# Editing a nanobody against a DUF1330 protein

The target was a small DUF1330 domain-containing protein from the Terrabacteria group. Its binding site was made mostly of loops, flanked by strand residues and part of a helix, and it mixed acidic and basic side chains with small nonpolar patches.

Target sequence: MSAYVIGLIDVHDPEGYPTYSQQVPATLEPYGGQFLVRGGQPEALEGEAPGRVVVIAFPSAEQARAWYESEGYKRIRPLRQQMATGQLVLVRGVDTPS

Starting nanobody (VHH): QGQLVESGGGLVQPGGSLRLSCADAGDGFSRNIIAWYRQAPGKERELVARISRISYTFYADFVKGRFTISRDNAKSTLYLQMNSLKPEDTAMYYCARIELGVGDEVKKYWGQGTRVTVSA

Here is the predicted structure of the unmutated complex.
């Protein structure tokens, strides 16, 4: 069952943020995570948009959760939390029975 | 694209005040981090203050308590209220729009600057 991590993020330390964001792909690799959106230049269709949107696809919610709790991601997670604010959510994809 | 235009600089005595303005005619003012930098003669350009899209502010250690950054997204205008000015604050002051580009590269788009001189 496909799963996604969606981030709605406002960066407040833009010069430091790459020290976090450039390390993320390596942490995703063991868990099959792939960026579908990375920044995204959000456009508000209704209400206000965040400054940055990320969407990361995973083969399953278990793999997404394992990534989030992995030692590799936990090492860099504080960097994101120091330099940005926002929400990170795990959602399930729409699966069609076969 | 967009042009950042600073104004409000001038000559002021120590202890005086100035209010700098930066108008942004470009798209994306409300979606981006906007900042004030300064450059004194013979020195590198340095961050003075920045304000995020959601008004999260940061001030360099040398200006905390004396300067206040603010933004008016409806007017696409950034402000810096400068109080208790010192001779050390003499510099060209620049407005900047800061974006994270491809590969999360930091990109800055600069105005032409406004001169502040603090002199007895």
């Amino acid at each position: 069952m496909s799963a996604y991590v969606i981030g709605l993020i406002d960066v407040h330390d833009p010069e430091g943020y790459p020290t976090y964001s450039q390390q993320v792909p390596a942490t995703l690799e063991p868990y099959g995570g792939q960026f579908l959106v990375r920044g995204g230049q959000p456009e508000a269709l209704e209400g206000e948009a965040p400054g940055r949107v990320v969407v990361i696809a995973f083969p399953s919610a278990e793999q997404a959760r394992a990534w989030y709790e992995s030692e590799g991601y936990k090492r860099i997670r504080p960097l994101r939390q120091q330099m940005a604010t926002g929400q990170l959510v795990l959602v399930r994809g729409v699966d069609t029975p076969s | 694209q967009g042009q950042l235009v600073e104004s409000g600089g001038g000559l002021v005595q120590p202890g005086g005040s100035l209010r700098l303005s930066c108008a942004d005619a470009g798209d994306g003012f409300s979606r981006n981090i906007i900042a004030w930098y300064r450059q004194a003669p013979g020195k590198e350009r340095e961050l003075v203050a920045r304000i995020s899209r959601i008004s999260y502010t940061f001030y360099a250690d040398f200006v905390k308590g004396r300067f206040t950054i603010s933004r008016d997204n409806a007017k696409s205008t950034l402000y810096l209220q400068m109080n208790s000015l010192k001779p050390e604050d003499t510099a060209m002051y620049y407005c900047a729009r800061i974006e994270l580009g491809v590969g999360d590269e930091v990109k800055k788009y600069w105005g032409q600057g406004t001169r502040v001189t603090v002199s007895a």

All structures and effects on binding here were computed, not measured. Residues are numbered sequentially along each chain, without an antibody numbering scheme.

In the starting model, the binder's CDR2 loop lay against the target's Asp10 and His12, and its CDR1 touched the target from Val11 to Pro14. CDR3 ran past the target's Pro18 to reach its Arg38 and Arg52. A script made each mutant by editing the incumbent, meaning the best design so far. Every edit refers to a binder residue.

## Arg53Lys and Ile54Arg

Arg53Lys with Ile54Arg rendered the binder neither more nor less potent in predicted binding. In CDR2, Arg53 had formed salt bridges with the target's Asp10 and Glu48. Lysine lost these but kept a hydrogen bond to the backbone of target Ala49 and contact with target Pro50. Arg54 rested against target Asp10, as isoleucine had. The lost salt bridges may have been worth little, or the edits may have offset each other. The starting design remained the incumbent.

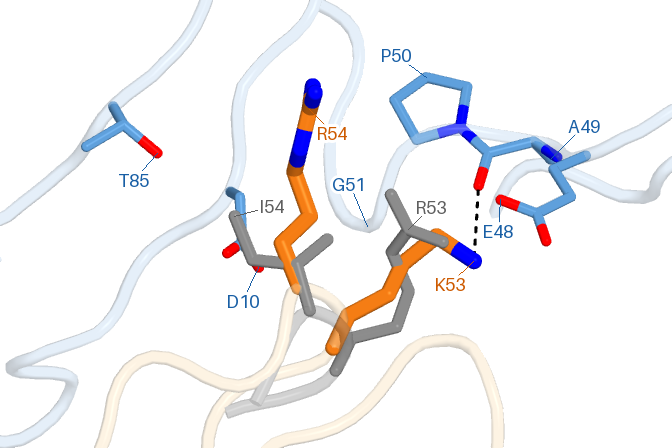
Arg53Lys and Ile54Arg, with old side chains in gray, new ones in orange, and target residues including Asp10, Glu48 and Pro50 in blue. Throughout, dashed lines are the polar contacts of just the one model drawn; the discussion ignores those that don't recur across predictions.

## Arg53Ser and Ile98Phe

As for Arg53Ser with Ile98Phe, the binder ended up binding better in the prediction. Serine exchanged all of arginine's contacts for a hydrogen bond to the backbone of target Gly51. In CDR3, Phe98 kept isoleucine's contact with target Pro14 and also reached target Glu15.

Nearby, binder Ser52 gained a hydrogen bond to target Asp10, while binder Arg50 lost its salt bridge to target Asp13. A smaller residue at 53 may have let CDR2 settle closer, but this mutant alone could not apportion the credit. Both edits were carried forward.

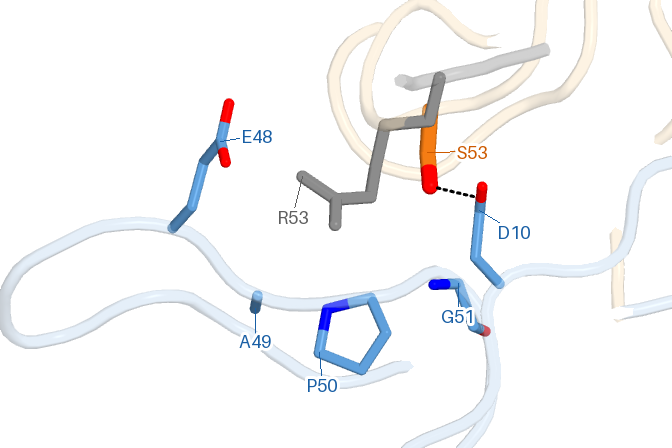
Arg53Ser beside the target's Asp10, Glu48, Pro50 and Gly51.

## Ile33Tyr and Tyr56Ser

Predicted affinity after Ile33Tyr and Tyr56Ser stood far below the incumbent's. Ile33 in CDR1 had nestled against the target's Val11 and Pro14, and Tyr56 in CDR2 had leaned on target His12. The mutant could not be placed reliably on the target. Crowding at 33 and the loss of a ring at 56 were both plausible causes, and neither edit was kept.

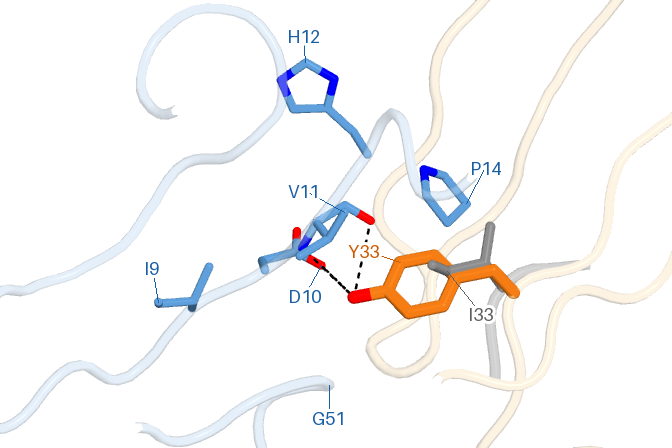
Ile33Tyr with the target's Val11, His12 and Pro14.

## Tyr56Arg and Asp104Glu

I'd call Tyr56Arg with Asp104Glu a loser for predicted binding. Arg56 left target His12 to form a salt bridge with target Asp10 and touch target Thr85. In CDR3, Glu104 preserved aspartate's hydrogen bond to target Ser21 and its salt bridges to the target's Arg38 and Arg52. The contacts changed more at 56, but the longer acid at 104 could also have carried a cost. Both edits were dropped.

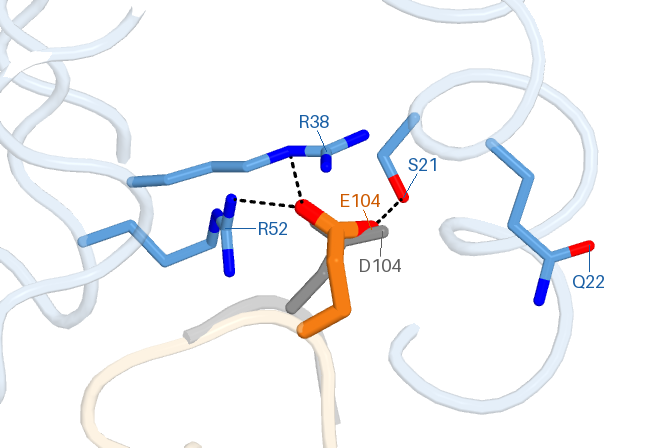
Asp104Glu among the target's Ser21, Gln22, Arg38 and Arg52.

## Ser52Phe and Tyr56Gly

Under Ser52Phe and Tyr56Gly, modelled affinity went down sharply. These CDR2 edits removed the hydroxyl that bonded to target Asp10 and the ring that met target His12, and no dependable binding geometry emerged. Phenylalanine may have been too bulky for serine's place, while glycine may have loosened the loop. The incumbent stayed.

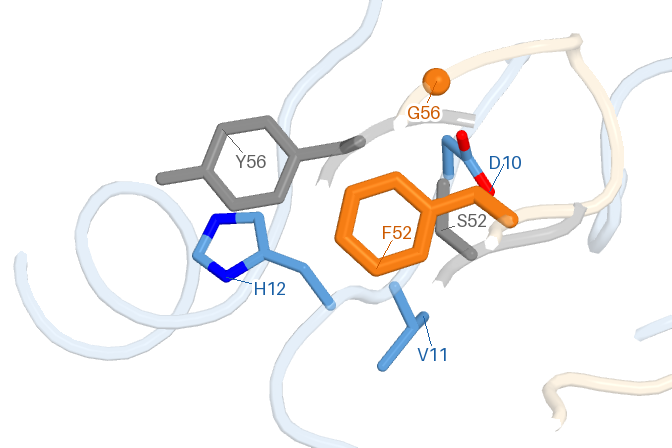
Ser52Phe and Tyr56Gly near the target's Asp10, Val11 and His12.

## Asp104Trp

Asp104Trp rendered the binder less potent in predicted binding. Tryptophan lay against the target's Ser21 and Gln22, but gave up the hydrogen bond to that serine and the salt bridges to the target's Arg38 and Arg52. Backbone hydrogen bonds along CDR3 also shifted. A large neutral ring was probably a poor substitute for a negative charge facing two arginines, and the edit was discarded.

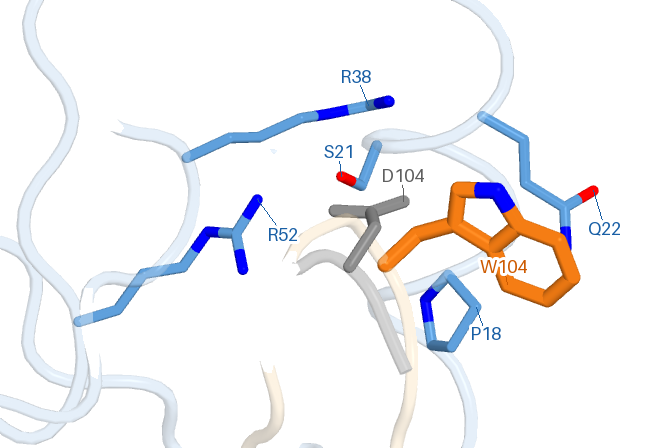
Asp104Trp with the target's Ser21, Gln22, Arg38 and Arg52.

## Ser53Lys and Leu100Asn

As for Ser53Lys with Leu100Asn, the binder ended up with far worse computed binding. Ser53 had bonded to the backbone of target Gly51, while Leu100 in CDR3 had covered the target's Val11 and Gly51. The mutant's placement was too uncertain to read new contacts. Either a long cation at 53 or a polar amide at 100 could have spoiled the fit, and neither was retained.

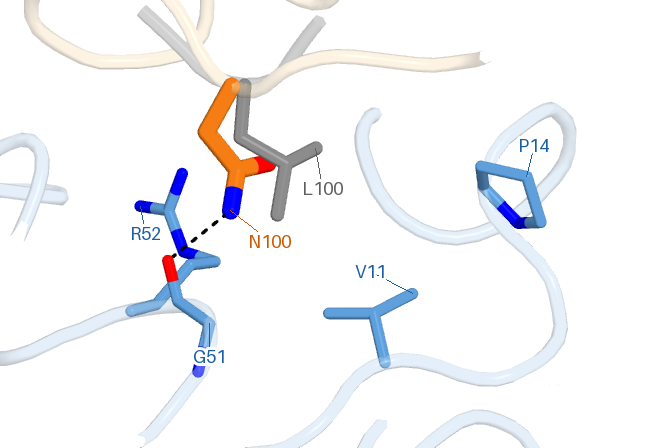
Leu100Asn near the target's Val11, Pro14, Gly51 and Arg52.

## Arg50Asn and Leu100Met

Expected affinity after Arg50Asn and Leu100Met stood far below that of the incumbent. Arg50 in CDR2 had hydrogen-bonded to the backbone of target His12 and stretched along the target's Asp13 and Pro14. Asparagine was perhaps too short to do the same, though methionine could also have disturbed leucine's seat on target Val11. With no trustworthy complex to inspect, the cause stayed open. The incumbent was unchanged.

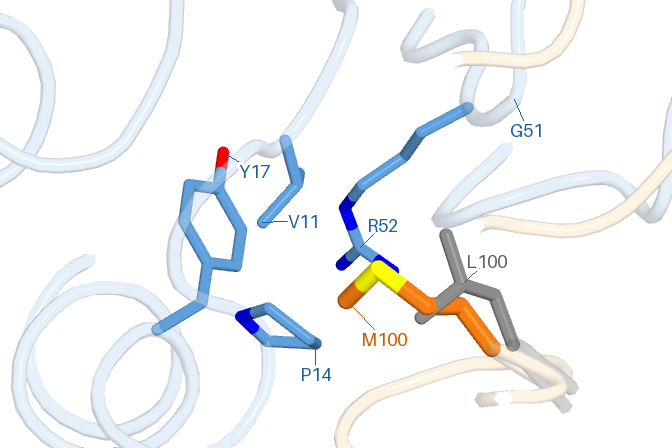
Leu100Met near the target's Val11, Tyr17 and Gly51.

## Ile54Leu

I'd call Ile54Leu a big winner for predicted binding. Isoleucine had only rested against target Asp10. Leucine kept that contact, added one with target Pro50, and made a hydrogen bond to Asp10 through its own backbone. The two side chains are isomers, so shape was the likely explanation: moving the branch one carbon away from the backbone may have let CDR2 sit more snugly. This mutant became the incumbent.

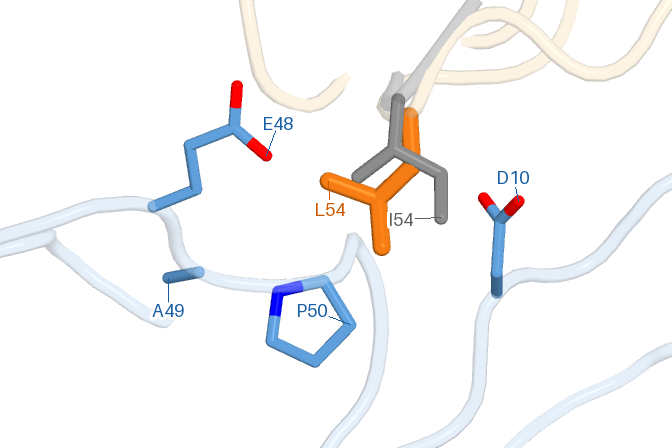
Ile54Leu beside the target's Asp10, Glu48, Ala49 and Pro50.

## Ser53Arg

Under Ser53Arg, a return to the original residue, predicted affinity went down steeply. In the incumbent, serine hydrogen-bonded to target Asp10 and the backbone of target Gly51. Arginine recovered its salt bridges to the target's Asp10 and Glu48, but the binder's Ser52 and Leu54 both lost their hydrogen bonds to Asp10. That compact network was apparently worth more than the charge pairs, and Ser53 stayed.

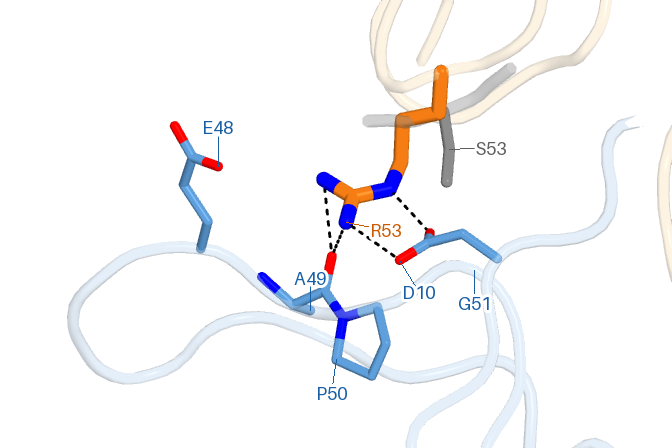
Ser53Arg with the target's Asp10, Glu48, Ala49 and Gly51.

## Leu100Glu

Leu100Glu rendered the binder neither more nor less potent in modelled binding. Glutamate traded leucine's contacts with the target's Val11, Gly51 and Gln41 for a salt bridge to target Arg52. Binder Val102 also lost its hold on the target's Gly40 and Gln41, while binder Val106 gained contact with target Pro18. Gains and losses seemed to cancel, and the incumbent kept leucine.

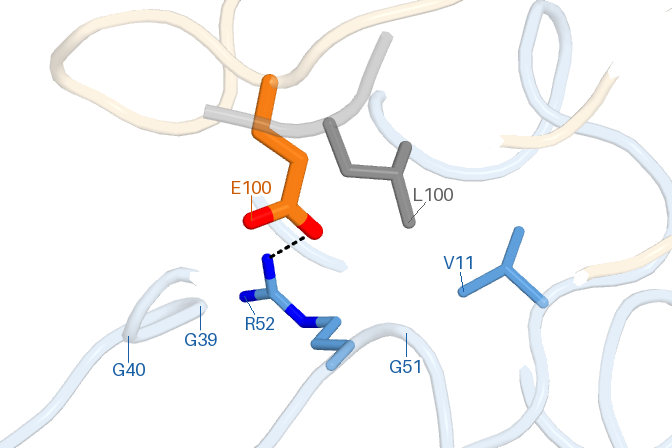
Leu100Glu near the target's Val11, Gly40, Gly51 and Arg52.

## Leu54Arg

As for Leu54Arg, the binder ended up binding worse in the model. Arginine retained the contacts with target Asp10 and added a salt bridge to target Glu48, but no longer touched target Pro50. Some CDR3 contacts rearranged too. Arginine had earlier replaced isoleucine without evident harm, alongside Arg53Lys, so this drop probably reflected losing leucine's particular fit. Leu54 was retained.

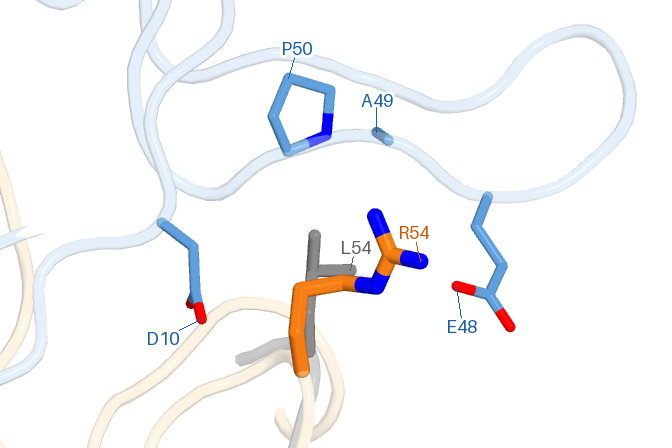
Leu54Arg beside the target's Asp10, Glu48 and Pro50.

## Phe58Lys

Computed affinity after Phe58Lys stood level with the incumbent's. Neither residue at this CDR2 position made a lasting contact with the target, which likely explained why so large a chemical change mattered so little. The edit was not adopted.

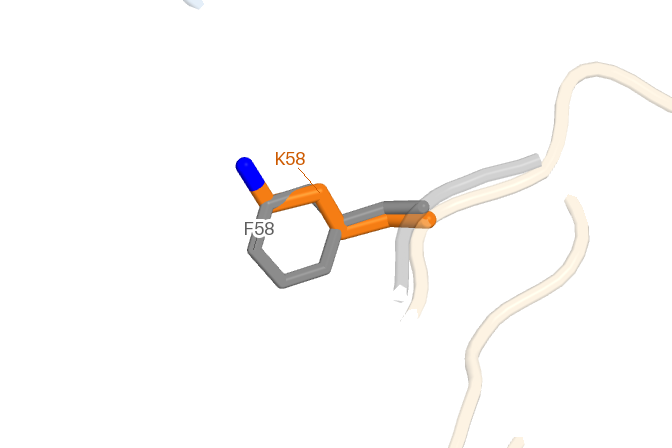
Phe58Lys, with no target residue close enough to be drawn.

## Phe98Ile

I'd call Phe98Ile, another reversion, neutral for predicted binding. Isoleucine kept contact with target Pro14 but lost target Glu15, and binder Leu100 shifted toward the target's Tyr17 and Pro18. Together with the costly reversion at 53, this suggested that serine had supplied most of the gain from Arg53Ser and Ile98Phe, although both reversions were tested with Leu54 present. Phe98 stayed.

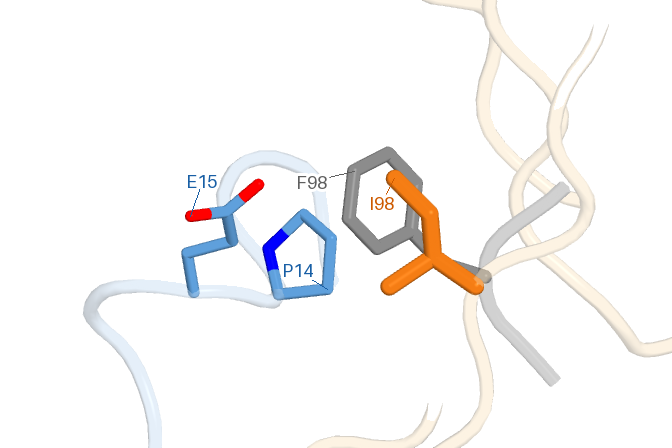
Phe98Ile beside the target's Pro14 and Glu15.

## Leu100Glu and Gly101Leu

Under Leu100Glu and Gly101Leu, expected affinity held steady. Glu100 again swapped leucine's contacts for a salt bridge to target Arg52. Gly101 had only grazed the target's Gly39, Gly40 and Gln41, and Leu101 found no stable partner. The result resembled Leu100Glu alone, and neither edit was carried forward.

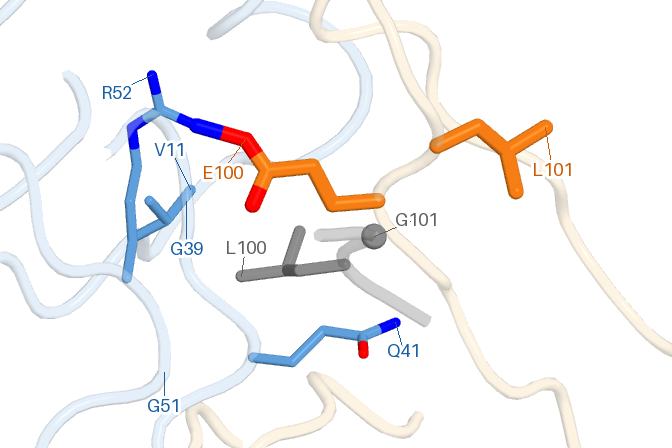
Leu100Glu and Gly101Leu near the target's Val11, Gly39, Gln41 and Arg52.

## Ile34Met and Gly101Leu

Ile34Met with Gly101Leu rendered the binder more potent in predicted binding. Position 34 in CDR1 had no consistent target contact before or after, and Leu101 merely brushed the target's Gly39 and Gln41. The backbone of binder Gly103 gained hydrogen bonds to the target's Arg38 and Arg52, while the binder's Leu100 and Val102 lost theirs to the target's Gln41 and Gly40.

The same exchange had accompanied Leu54Arg, so the contacts did not explain the improvement, and neither edit could be credited alone. Both were kept.

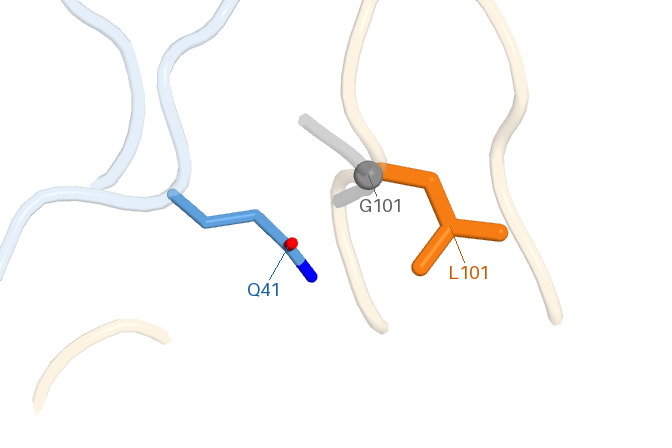
Gly101Leu beside the target's Gln41.

## Ile34Met, Arg53Ser, Ile54Leu, Ile98Phe and Gly101Leu together

The best design carried these five edits. Its interface was modelled with confidence, and its predicted binding was far better than that of the starting nanobody.

Final sequence: QGQLVESGGGLVQPGGSLRLSCADAGDGFSRNIMAWYRQAPGKERELVARISSLSYTFYADFVKGRFTISRDNAKSTLYLQMNSLKPEDTAMYYCARFELLVGDEVKKYWGQGTRVTVSA

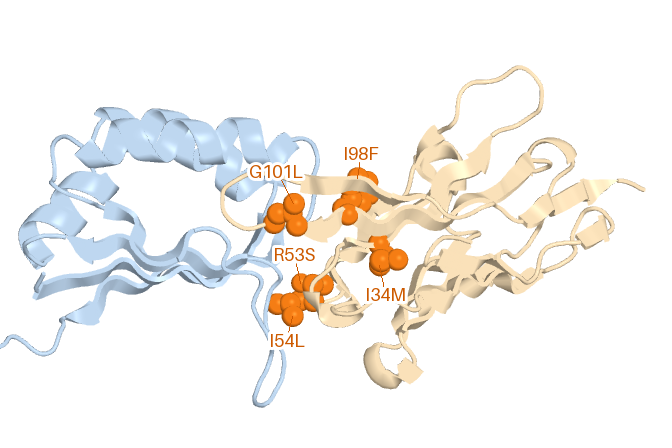
The final complex, with the target in pale blue, the binder in pale orange, and side chains that differ from the start as orange spheres.

## What this target wants from a binder

The predictions favored a close fit between CDR2 and the target's Asp10. That meant a small hydrogen-bonding serine at binder position 53, supported by Ser52, and a leucine at 54 reaching target Pro50. In CDR3, they favored aspartate at 104, facing the target's Arg38 and Arg52.

The binder's aliphatic Ile33, long Arg50 and aromatic Tyr56 lined the target from Val11 to Pro14. They looked worth preserving, although they, like Ser52, were only changed in paired edits. Binder positions 58 and 98 tolerated the alternatives tried, and 100 accepted either leucine or glutamate. Met34 and Leu101 helped as a pair, for unclear reasons.

The predictions argued against arginine in place of the binder's Ser53 or Leu54, and against a bulky neutral ring at 104. Around the target's acidic Asp10 and Glu48, they favored shape and hydrogen bonding over added salt bridges.